# Designing a nanobody against a fungal TUDOR domain protein

The target is a hypervirulence associated protein TUDOR domain-containing protein from Pleosporaceae, possibly one domain of it.

Target sequence: MARPKTPVNAKAQSKYAKGDRVWVFYDVEWELGTVNGPGGSSESSGRYEVARDADKPNPLVFDTSNIRKK

Starting nanobody sequence: EVQLQESGGGLVQAGGSLRLSCAASGRTSSIGYMGWFRQAPGKEREFVAEINWSSGTTYYADSVKGRFTISRDNAKNTVYLQMNSLKPEDTAVYYCAALLNKPYSRLYWGQGTQVTVSS

Predicted complex (target, then binder):
């Protein structure tokens, strides 16, 4: 199953900072959110806690493979 | 749901050692990673160490490499953090954390245990 195209001008990167506006791949689509902070070691392919705009009270941890800089 | 309980915190002089423990209960069969974060007064919570539950591979923040060691006992669903050569800047509340083995997971947190390193 092909993943939906990343949003226009979204960029893959290996590191993010608290407050960064990002797209995360959640379920079947890319969704906007804000990075809260690290979700683990940056050496383990990087993980970050992201509060999605659609569900801000319930942040989730994503691998950087599923995060793009807005 | 996963519940985490830390123990082993306390007051120690600089250069000393402490060992923290964190026992997991609840739906522990789905744990992907367990580890430790810490938060000092007035600072952001920071990553300290983690262990991949299936492989045993460990990862550390640069500030603790060579001084701290994370290990696990899978039979007890418990991780340990051995902290050696402690410095006053290691003073913080230490939180056990767990991630489930799935594409996106919330972080599960313990209640925290205070570590205070005096000079």
């Amino acid at each position: 199953m092909a993943r939906p195209k990343t949003p226009v001008n979204a960029k893959a990167q290996s590191k993010y900072a608290k407050g960064d506006r990002v797209w995360v791949f959640y379920d079947v689509e890319w969704e906007l959110g804000t990075v809260n902070g690290p979700g683990g070691s940056s050496e383990s392919s990087g993980r970050y806690e992201v509060a999605r705009d659609a569900d801000k009270p319930n942040p989730l941890v994503f691998d950087t493979s599923n995060i793009r800089k807005k | 749901e996963v519940q985490l309980q830390e123990s082993g915190g306390g007051l120690v002089q600089a250069g000393g050692s402490l060992r923290l423990s964190c026992a997991a209960s609840g739906r522990t069969s789905s744990i992907g990673y367990m580890g430790w974060f810490r938060q000092a007064p007035g600072k952001e919570r920071e990553f300290v160490a983690e262990i991949n539950w299936s492989s045993g591979t460990t990862y550390y923040a640069d500030s603790v490499k060579g001084r701290f060691t994370i290990s696990r006992d899978n039979a007890k669903n418990t991780v340990y953090l051995q902290m050696n050569s402690l410095k006053p800047e290691d003073t913080a509340v230490y939180y056990c954390a767990a991630l489930l083995n799935k594409p996106y997971s919330r972080l599960y947190w313990g209640q925290g245990t205070q570590v205070t390193v005096s000079s």

Residues are numbered sequentially along each chain, not by an antibody scheme. The target's site comprises strand residues Tyr26, Pro38, Arg47, Glu49 and Leu60 to Asp63, with loop residues Lys18, Gly39 to Ser41, Glu43 and Pro59. All structures and binding effects here are computed rather than measured.

Every mutation is in the nanobody. Each step is compared with the parent sequence, the best design so far, which carries forward unless replaced.

## Step 1

Problem: CDR2's Glu50 forms a salt bridge with target Arg47 and hydrogen bonds with Ser41 and Ser44. CDR3's Tyr104 contacts target Tyr26, Asp27, Leu60 and Phe62. What do Glu50Ser and Tyr104Met do?

Solution: Computed binding drops sharply, and no reliable pose emerges. Losing the salt bridge may contribute, but neither mutation is isolated.

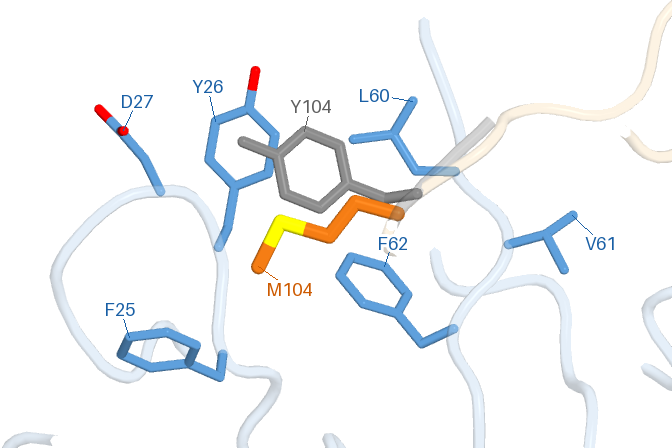
Tyr104Met near target Tyr26 and Phe62, with the old side chain gray, the new orange and target residues blue. Throughout, dashed lines are the polar contacts of just the one model drawn; the description keeps to bonds found in a majority of the models.

## Step 2

Problem: CDR1's Tyr33 rests against target Arg47, Glu50's partner. How do Tyr33Arg and Glu50Thr fare?

Solution: The calculation strongly disfavors them and cannot place the nanobody confidently. Adding positive charge while removing negative charge plausibly repels target Arg47.

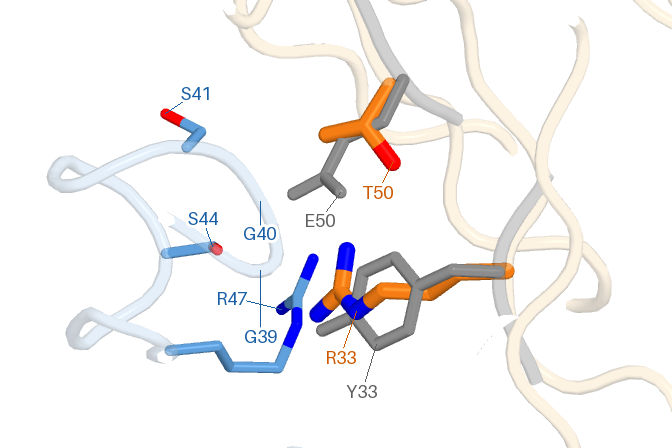
Tyr33Arg and Glu50Thr, overlaid on the parent's pose, near target Ser41 and Arg47.

## Step 3

Problem: CDR2's Tyr59 touches target Ser41 and Ser44, and CDR3's Leu99 touches target Arg47 and Val61. What follows from Tyr59Gly with Leu99Phe?

Solution: They are predicted to weaken binding, with an uncertain pose. Lost packing at 59 or crowding at 99 could be responsible.

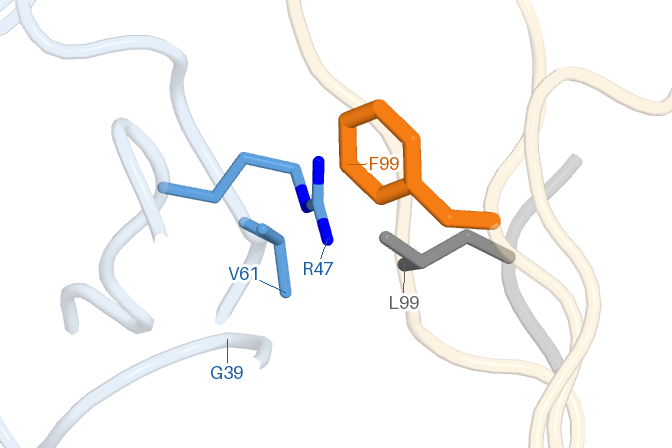
Leu99Phe near target Arg47 and Val61.

## Step 4

Problem: Tyr59 lies on those target serines, and CDR3's Leu107 on target Val61. What about Tyr59Arg with Leu107Met?

Solution: Computed binding goes up, making this the parent sequence. Arg59 keeps the contact with target Ser41, while Met107 reaches target Gly39 as well as Val61. Flexible methionine may fit better, though the credit cannot be divided here.

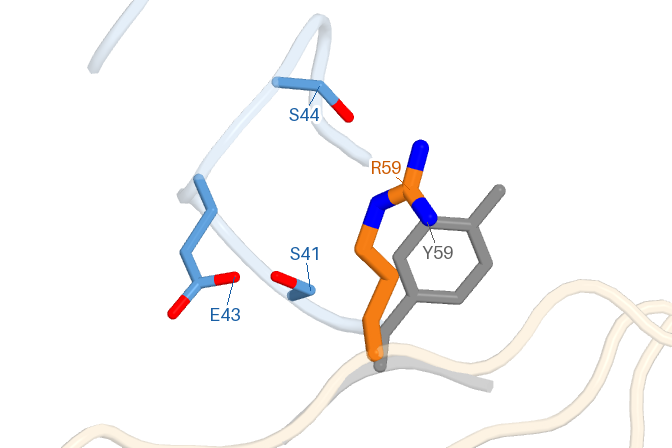
Tyr59Arg near target Ser41, Glu43 and Ser44.

## Step 5

Problem: CDR3's Leu100 makes no lasting target contact. What does Leu100Pro do?

Solution: It is expected to enhance affinity and is kept. Pro100 also stays clear of the target, but Arg59 gains a salt bridge to target Glu43, and the nanobody's Asp62 no longer sits near that like charge. Proline may act indirectly by stiffening CDR3.

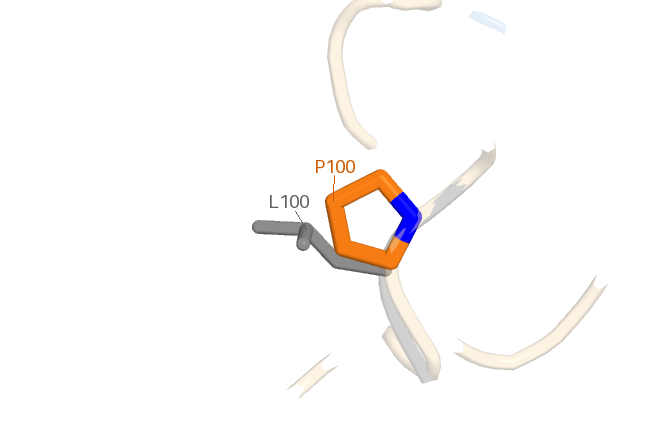
Leu100Pro, with no target residue close enough to draw.

## Step 6

Problem: Tyr104 now touches target Tyr26, Asp27 and Phe62, hydrogen bonding to Asp27's backbone. How does Tyr104Pro compare?

Solution: Computed binding is about the same, so the parent sequence stays. Proline contacts target Tyr26, Leu60 and Phe62, suggesting that nonpolar packing can replace the hydrogen bond.

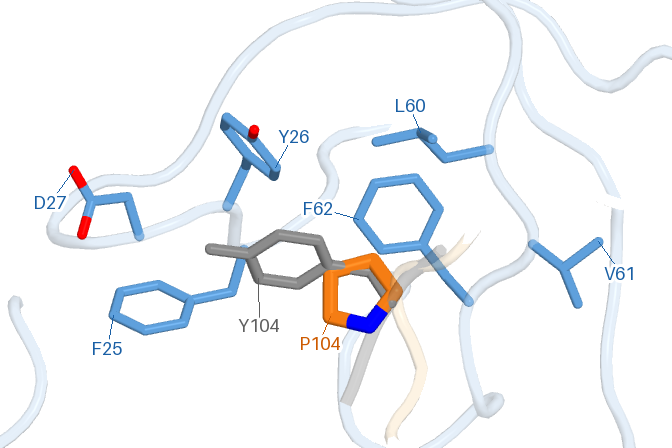
Tyr104Pro near target Tyr26, Leu60 and Phe62.

## Step 7

Problem: With Tyr104 making those same contacts, what does Tyr104Ile do?

Solution: The calculation shows no clear preference. Isoleucine touches the same three target residues as proline, so this patch apparently accepts different nonpolar shapes.

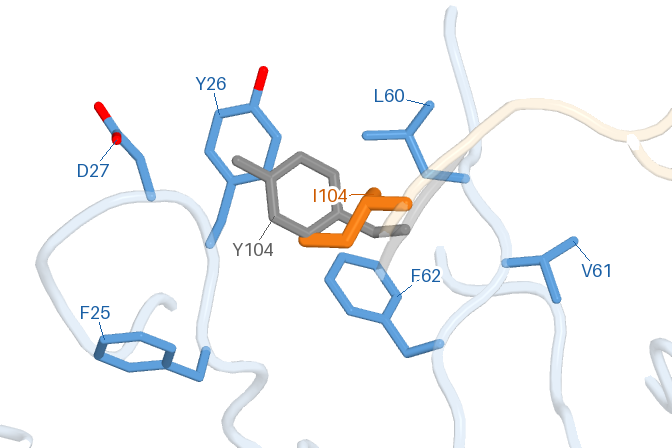
Tyr104Ile near target Tyr26, Leu60 and Phe62.

## Step 8

Problem: CDR3's Ser105 makes a backbone-to-backbone hydrogen bond with target Val61. What is the effect of Ser105Ile?

Solution: It is expected to reduce affinity greatly. That bond survives, but the nanobody's Lys65 loses its salt bridge to target Glu43, and Tyr104 leaves target Asp27. Branching beside the backbone may shift the loop.

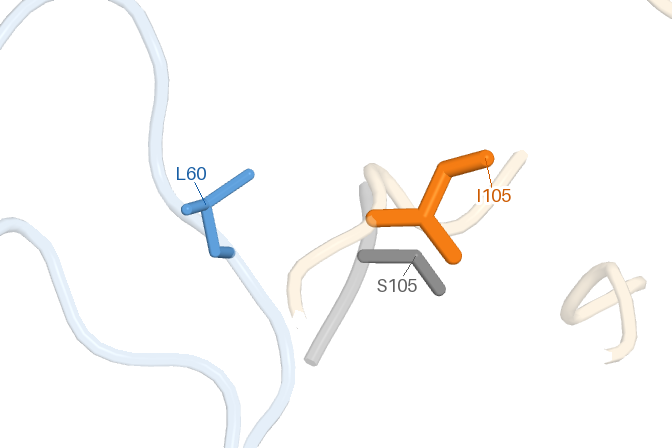
Ser105Ile near target Leu60.

## Step 9

Problem: CDR3's Pro103 only grazes target Val61, Phe62 and Asn66. How does Pro103Leu fare?

Solution: Predicted binding is essentially unchanged. Leucine finds no persistent contact, so little seems lost or gained.

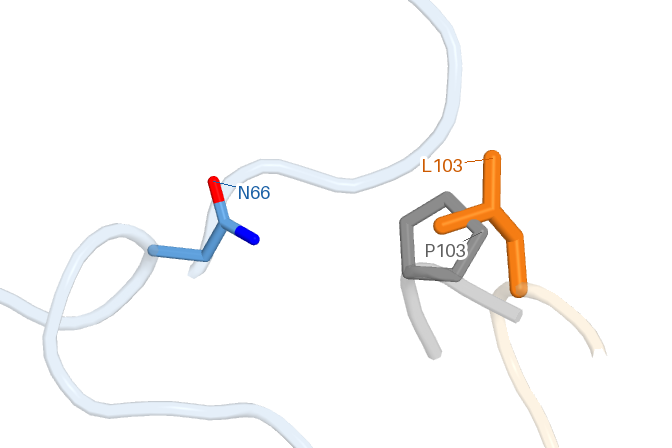
Pro103Leu near target Asn66.

## Step 10

Problem: Tyr33 lies against target Arg47, and Tyr104 against target Tyr26, Asp27 and Phe62. What do Tyr33Asp and Tyr104Phe do?

Solution: The pair is expected to hurt, although Asp33 forms a salt bridge with target Arg47. Phe104 keeps the packing without the hydrogen bond. Since that bond seemed dispensable earlier, losing the ring at 33 is the likelier cost.

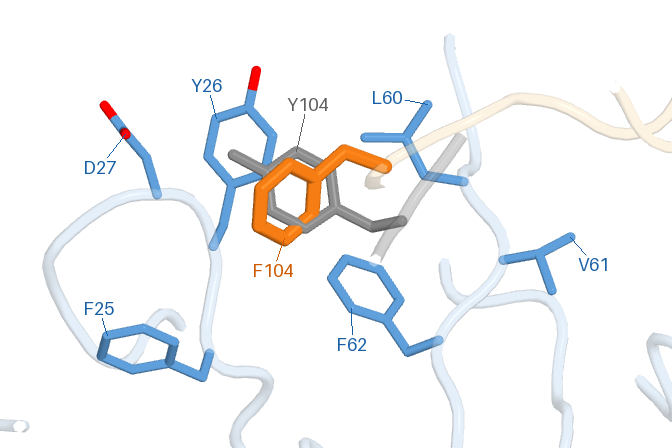
Tyr104Phe near target Tyr26, Asp27 and Phe62.

## Step 11

Problem: Tyr33 and Leu99 both touch target Arg47, and Leu99 also meets target Val61. What about Tyr33Lys with Leu99Tyr?

Solution: Computed binding falls steeply, leaving no dependable pose. Charge repulsion at 33, bulk at 99, or both may be the cause.

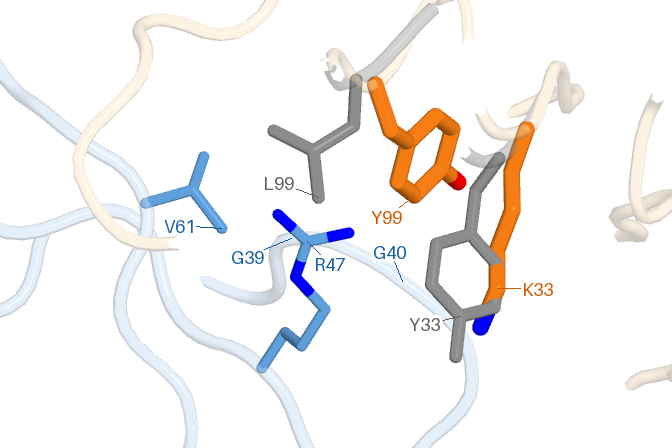
Tyr33Lys and Leu99Tyr near target Arg47 and Val61.

## Step 12

Problem: Glu50 bonds to target Ser41 and Arg47, while Pro103 skims target Val61, Phe62 and Asn66. How do Glu50Asp and Pro103Met compare?

Solution: They are heavily disfavored by the calculation, and the pose is unresolved. Aspartate keeps the charge but may be too short, though methionine could also contribute.

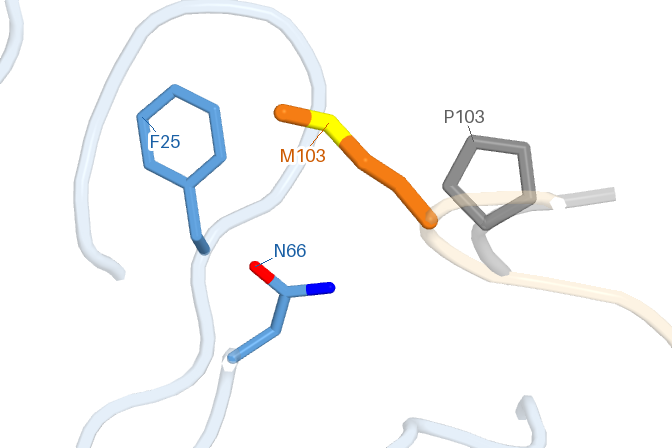
Pro103Met near target Phe25 and Asn66.

## Step 13

Problem: Pro103 has only those light contacts, and CDR3's Arg106 brushes target Pro59 and Leu60. What follows from Pro103Met with Arg106Phe?

Solution: They are predicted to weaken binding greatly, with no trustworthy pose. The sparse original contacts do not explain this.

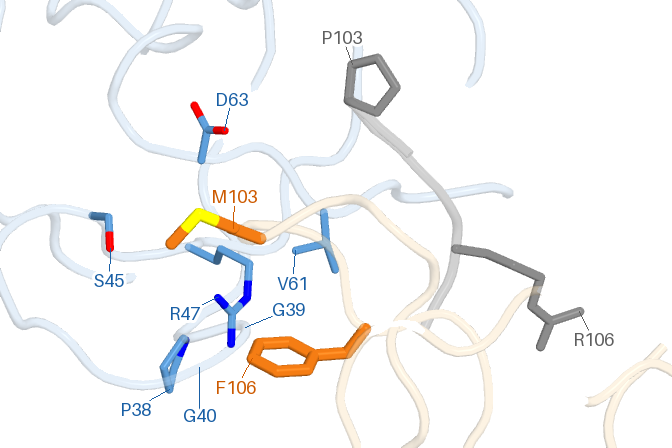
Pro103Met and Arg106Phe, overlaid on the parent's pose, near target Val61 and Asp63.

## Step 14

Problem: Arg106 skims target Pro59 and Leu60, while Met107 covers target Gly39 and Val61. What do Arg106Trp and Met107Thr do?

Solution: Computed binding goes far down, and the placement is uncertain. Threonine may cover too little surface, or tryptophan may disturb the loop.

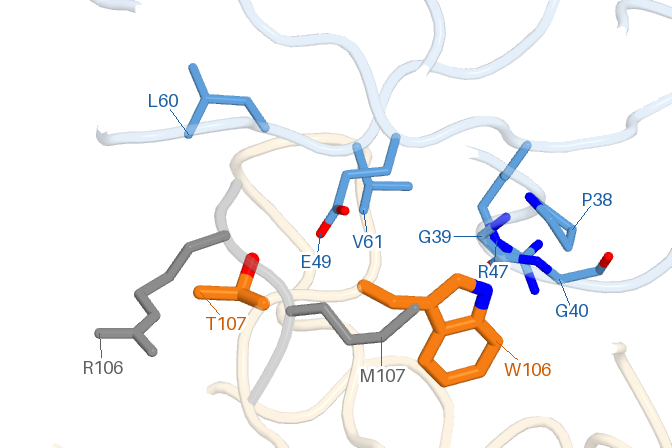
Arg106Trp and Met107Thr, overlaid on the parent's pose, near target Gly39, Leu60 and Val61.

## Step 15

Problem: CDR1's Gly32 has no regular target contact, and Tyr104 touches target Tyr26, Asp27 and Phe62. How do Gly32Tyr and Tyr104Pro fare?

Solution: The calculation favors the pair, which becomes the parent sequence. Pro104 contacts target Tyr26 and Phe62, Pro103 settles onto target Val61, Phe62 and Asp63, and Leu99 leaves target Arg47. Tyr104Pro alone was neutral, so Tyr32, despite lacking steady target contact, probably helps shape the loops, perhaps jointly with Pro104.

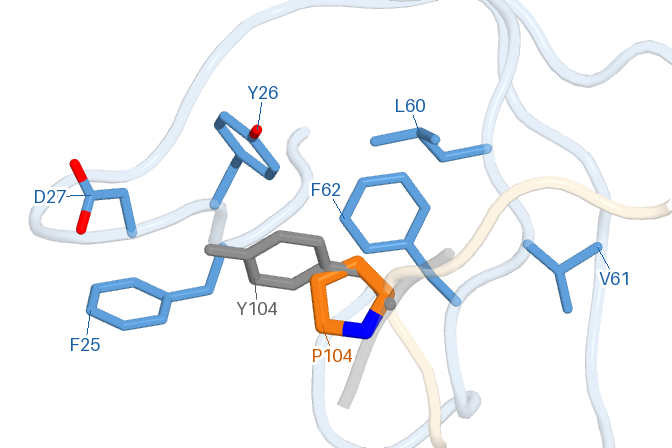
Tyr104Pro near target Tyr26 and Phe62.

## Step 16

Problem: Arg59 touches target Ser41 and pairs with target Glu43, while Met107 covers target Gly39 and Val61. What about Arg59Tyr with Met107Phe?

Solution: They are expected to reduce affinity. Tyr59 touches target Ser41, Glu43 and Ser44 without a salt bridge, and Phe107 keeps methionine's partners. The lost charge or the rigid ring at 107 could be responsible.

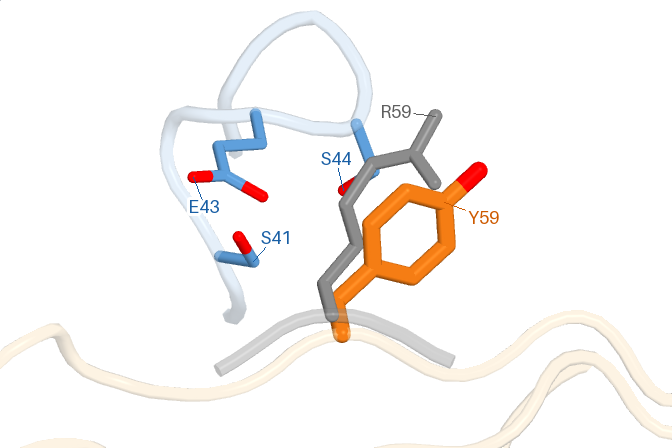
Arg59Tyr near target Ser41, Glu43 and Ser44.

## Step 17

Problem: Arg59 pairs with target Glu43, and Ser105 bonds to target Val61's backbone. What do Arg59Ala and Ser105Glu do?

Solution: Computed binding holds roughly level, and the parent sequence stays. Ala59 merely grazes target Ser41, and Glu105 keeps the backbone bond. The salt bridge seems dispensable, unless the mutations offset each other.

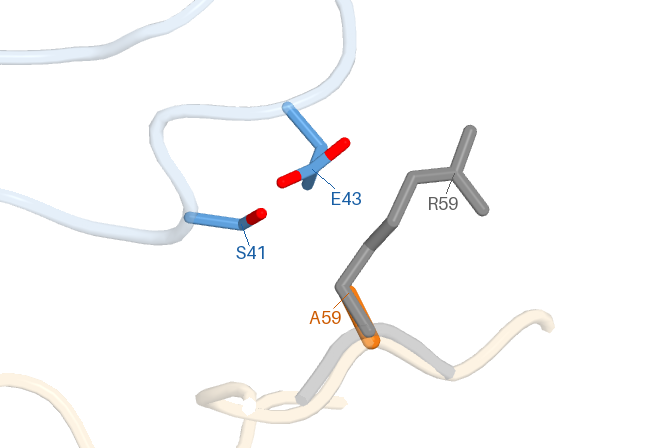
Arg59Ala near target Ser41 and Glu43.

## Step 18

Problem: Tyr33 rests on target Arg47, and Ser105 bonds to target Val61. How do Tyr33Asn and Ser105Gly compare?

Solution: They are expected to hurt badly. Gly105 keeps its bond, but Asn33 loses steady contact, Glu50 loses its bonds to target Ser41 and Arg47, and Leu99 leaves target Val61. Tyrosine may hold the target's arginine in place, or glycine may loosen CDR3.

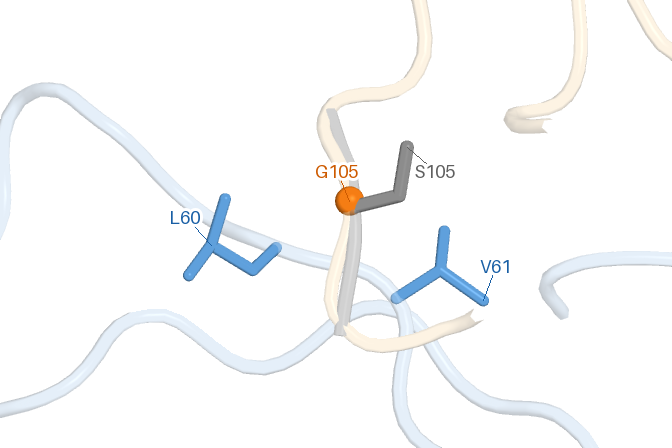
Ser105Gly near target Leu60 and Val61.

## Step 19

Problem: Arg59 contacts target Ser41 and Glu43. What does Arg59Tyr do alone?

Solution: Predicted binding barely moves, so arginine stays. Tyrosine trades the salt bridge for packing that includes target Ser44. This implicates Met107Phe in step 16, and hints that Leu107Met drove step 4.

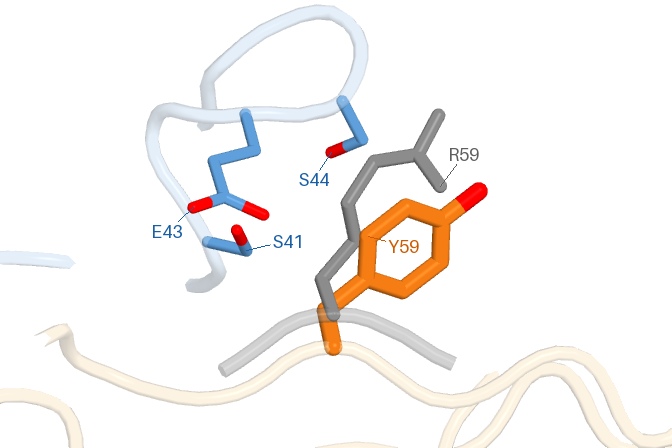
Arg59Tyr beside target Ser41, Glu43 and Ser44.

## The resulting design

The best design comes from step 15 and carries Gly32Tyr, Tyr59Arg, Leu100Pro, Tyr104Pro and Leu107Met. It is predicted to bind far better than the start, with a confidently modelled interface.

Final sequence: EVQLQESGGGLVQAGGSLRLSCAASGRTSSIYYMGWFRQAPGKEREFVAEINWSSGTTRYADSVKGRFTISRDNAKNTVYLQMNSLKPEDTAVYYCAALPNKPPSRMYWGQGTQVTVSS

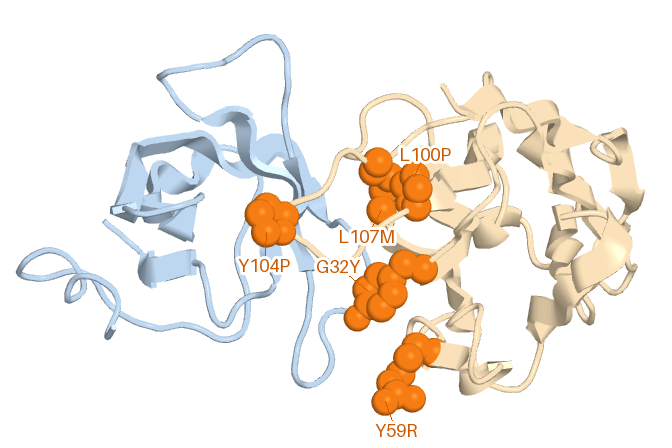
The final complex, with the target pale blue, the nanobody pale orange and the changed side chains as orange spheres.

## What this target wants

The predictions favor keeping Tyr33 and Glu50 around target Arg47. Every variant changing either does worse, although always with a second mutation. The nanobody's framework residues Phe37 and Phe47 cover target Pro38 to Ser41, and its Lys65 pairs with target Glu43.

Around target Val61, they favor nonpolar Leu99, flexible Met107 and a backbone hydrogen bond from position 105, where serine or apparently glutamate serves. Position 104 accepts tyrosine, isoleucine or proline against target Tyr26 and Phe62, and position 59 is also permissive. Pro100, and Tyr32 alongside Pro104, appear to help through loop shape.

The calculation argues against isoleucine at 105. From paired mutations, it also cautions against positive charge at 33, shorter side chains at 50, methionine at 103, and aromatic rings at 99, 106 or 107.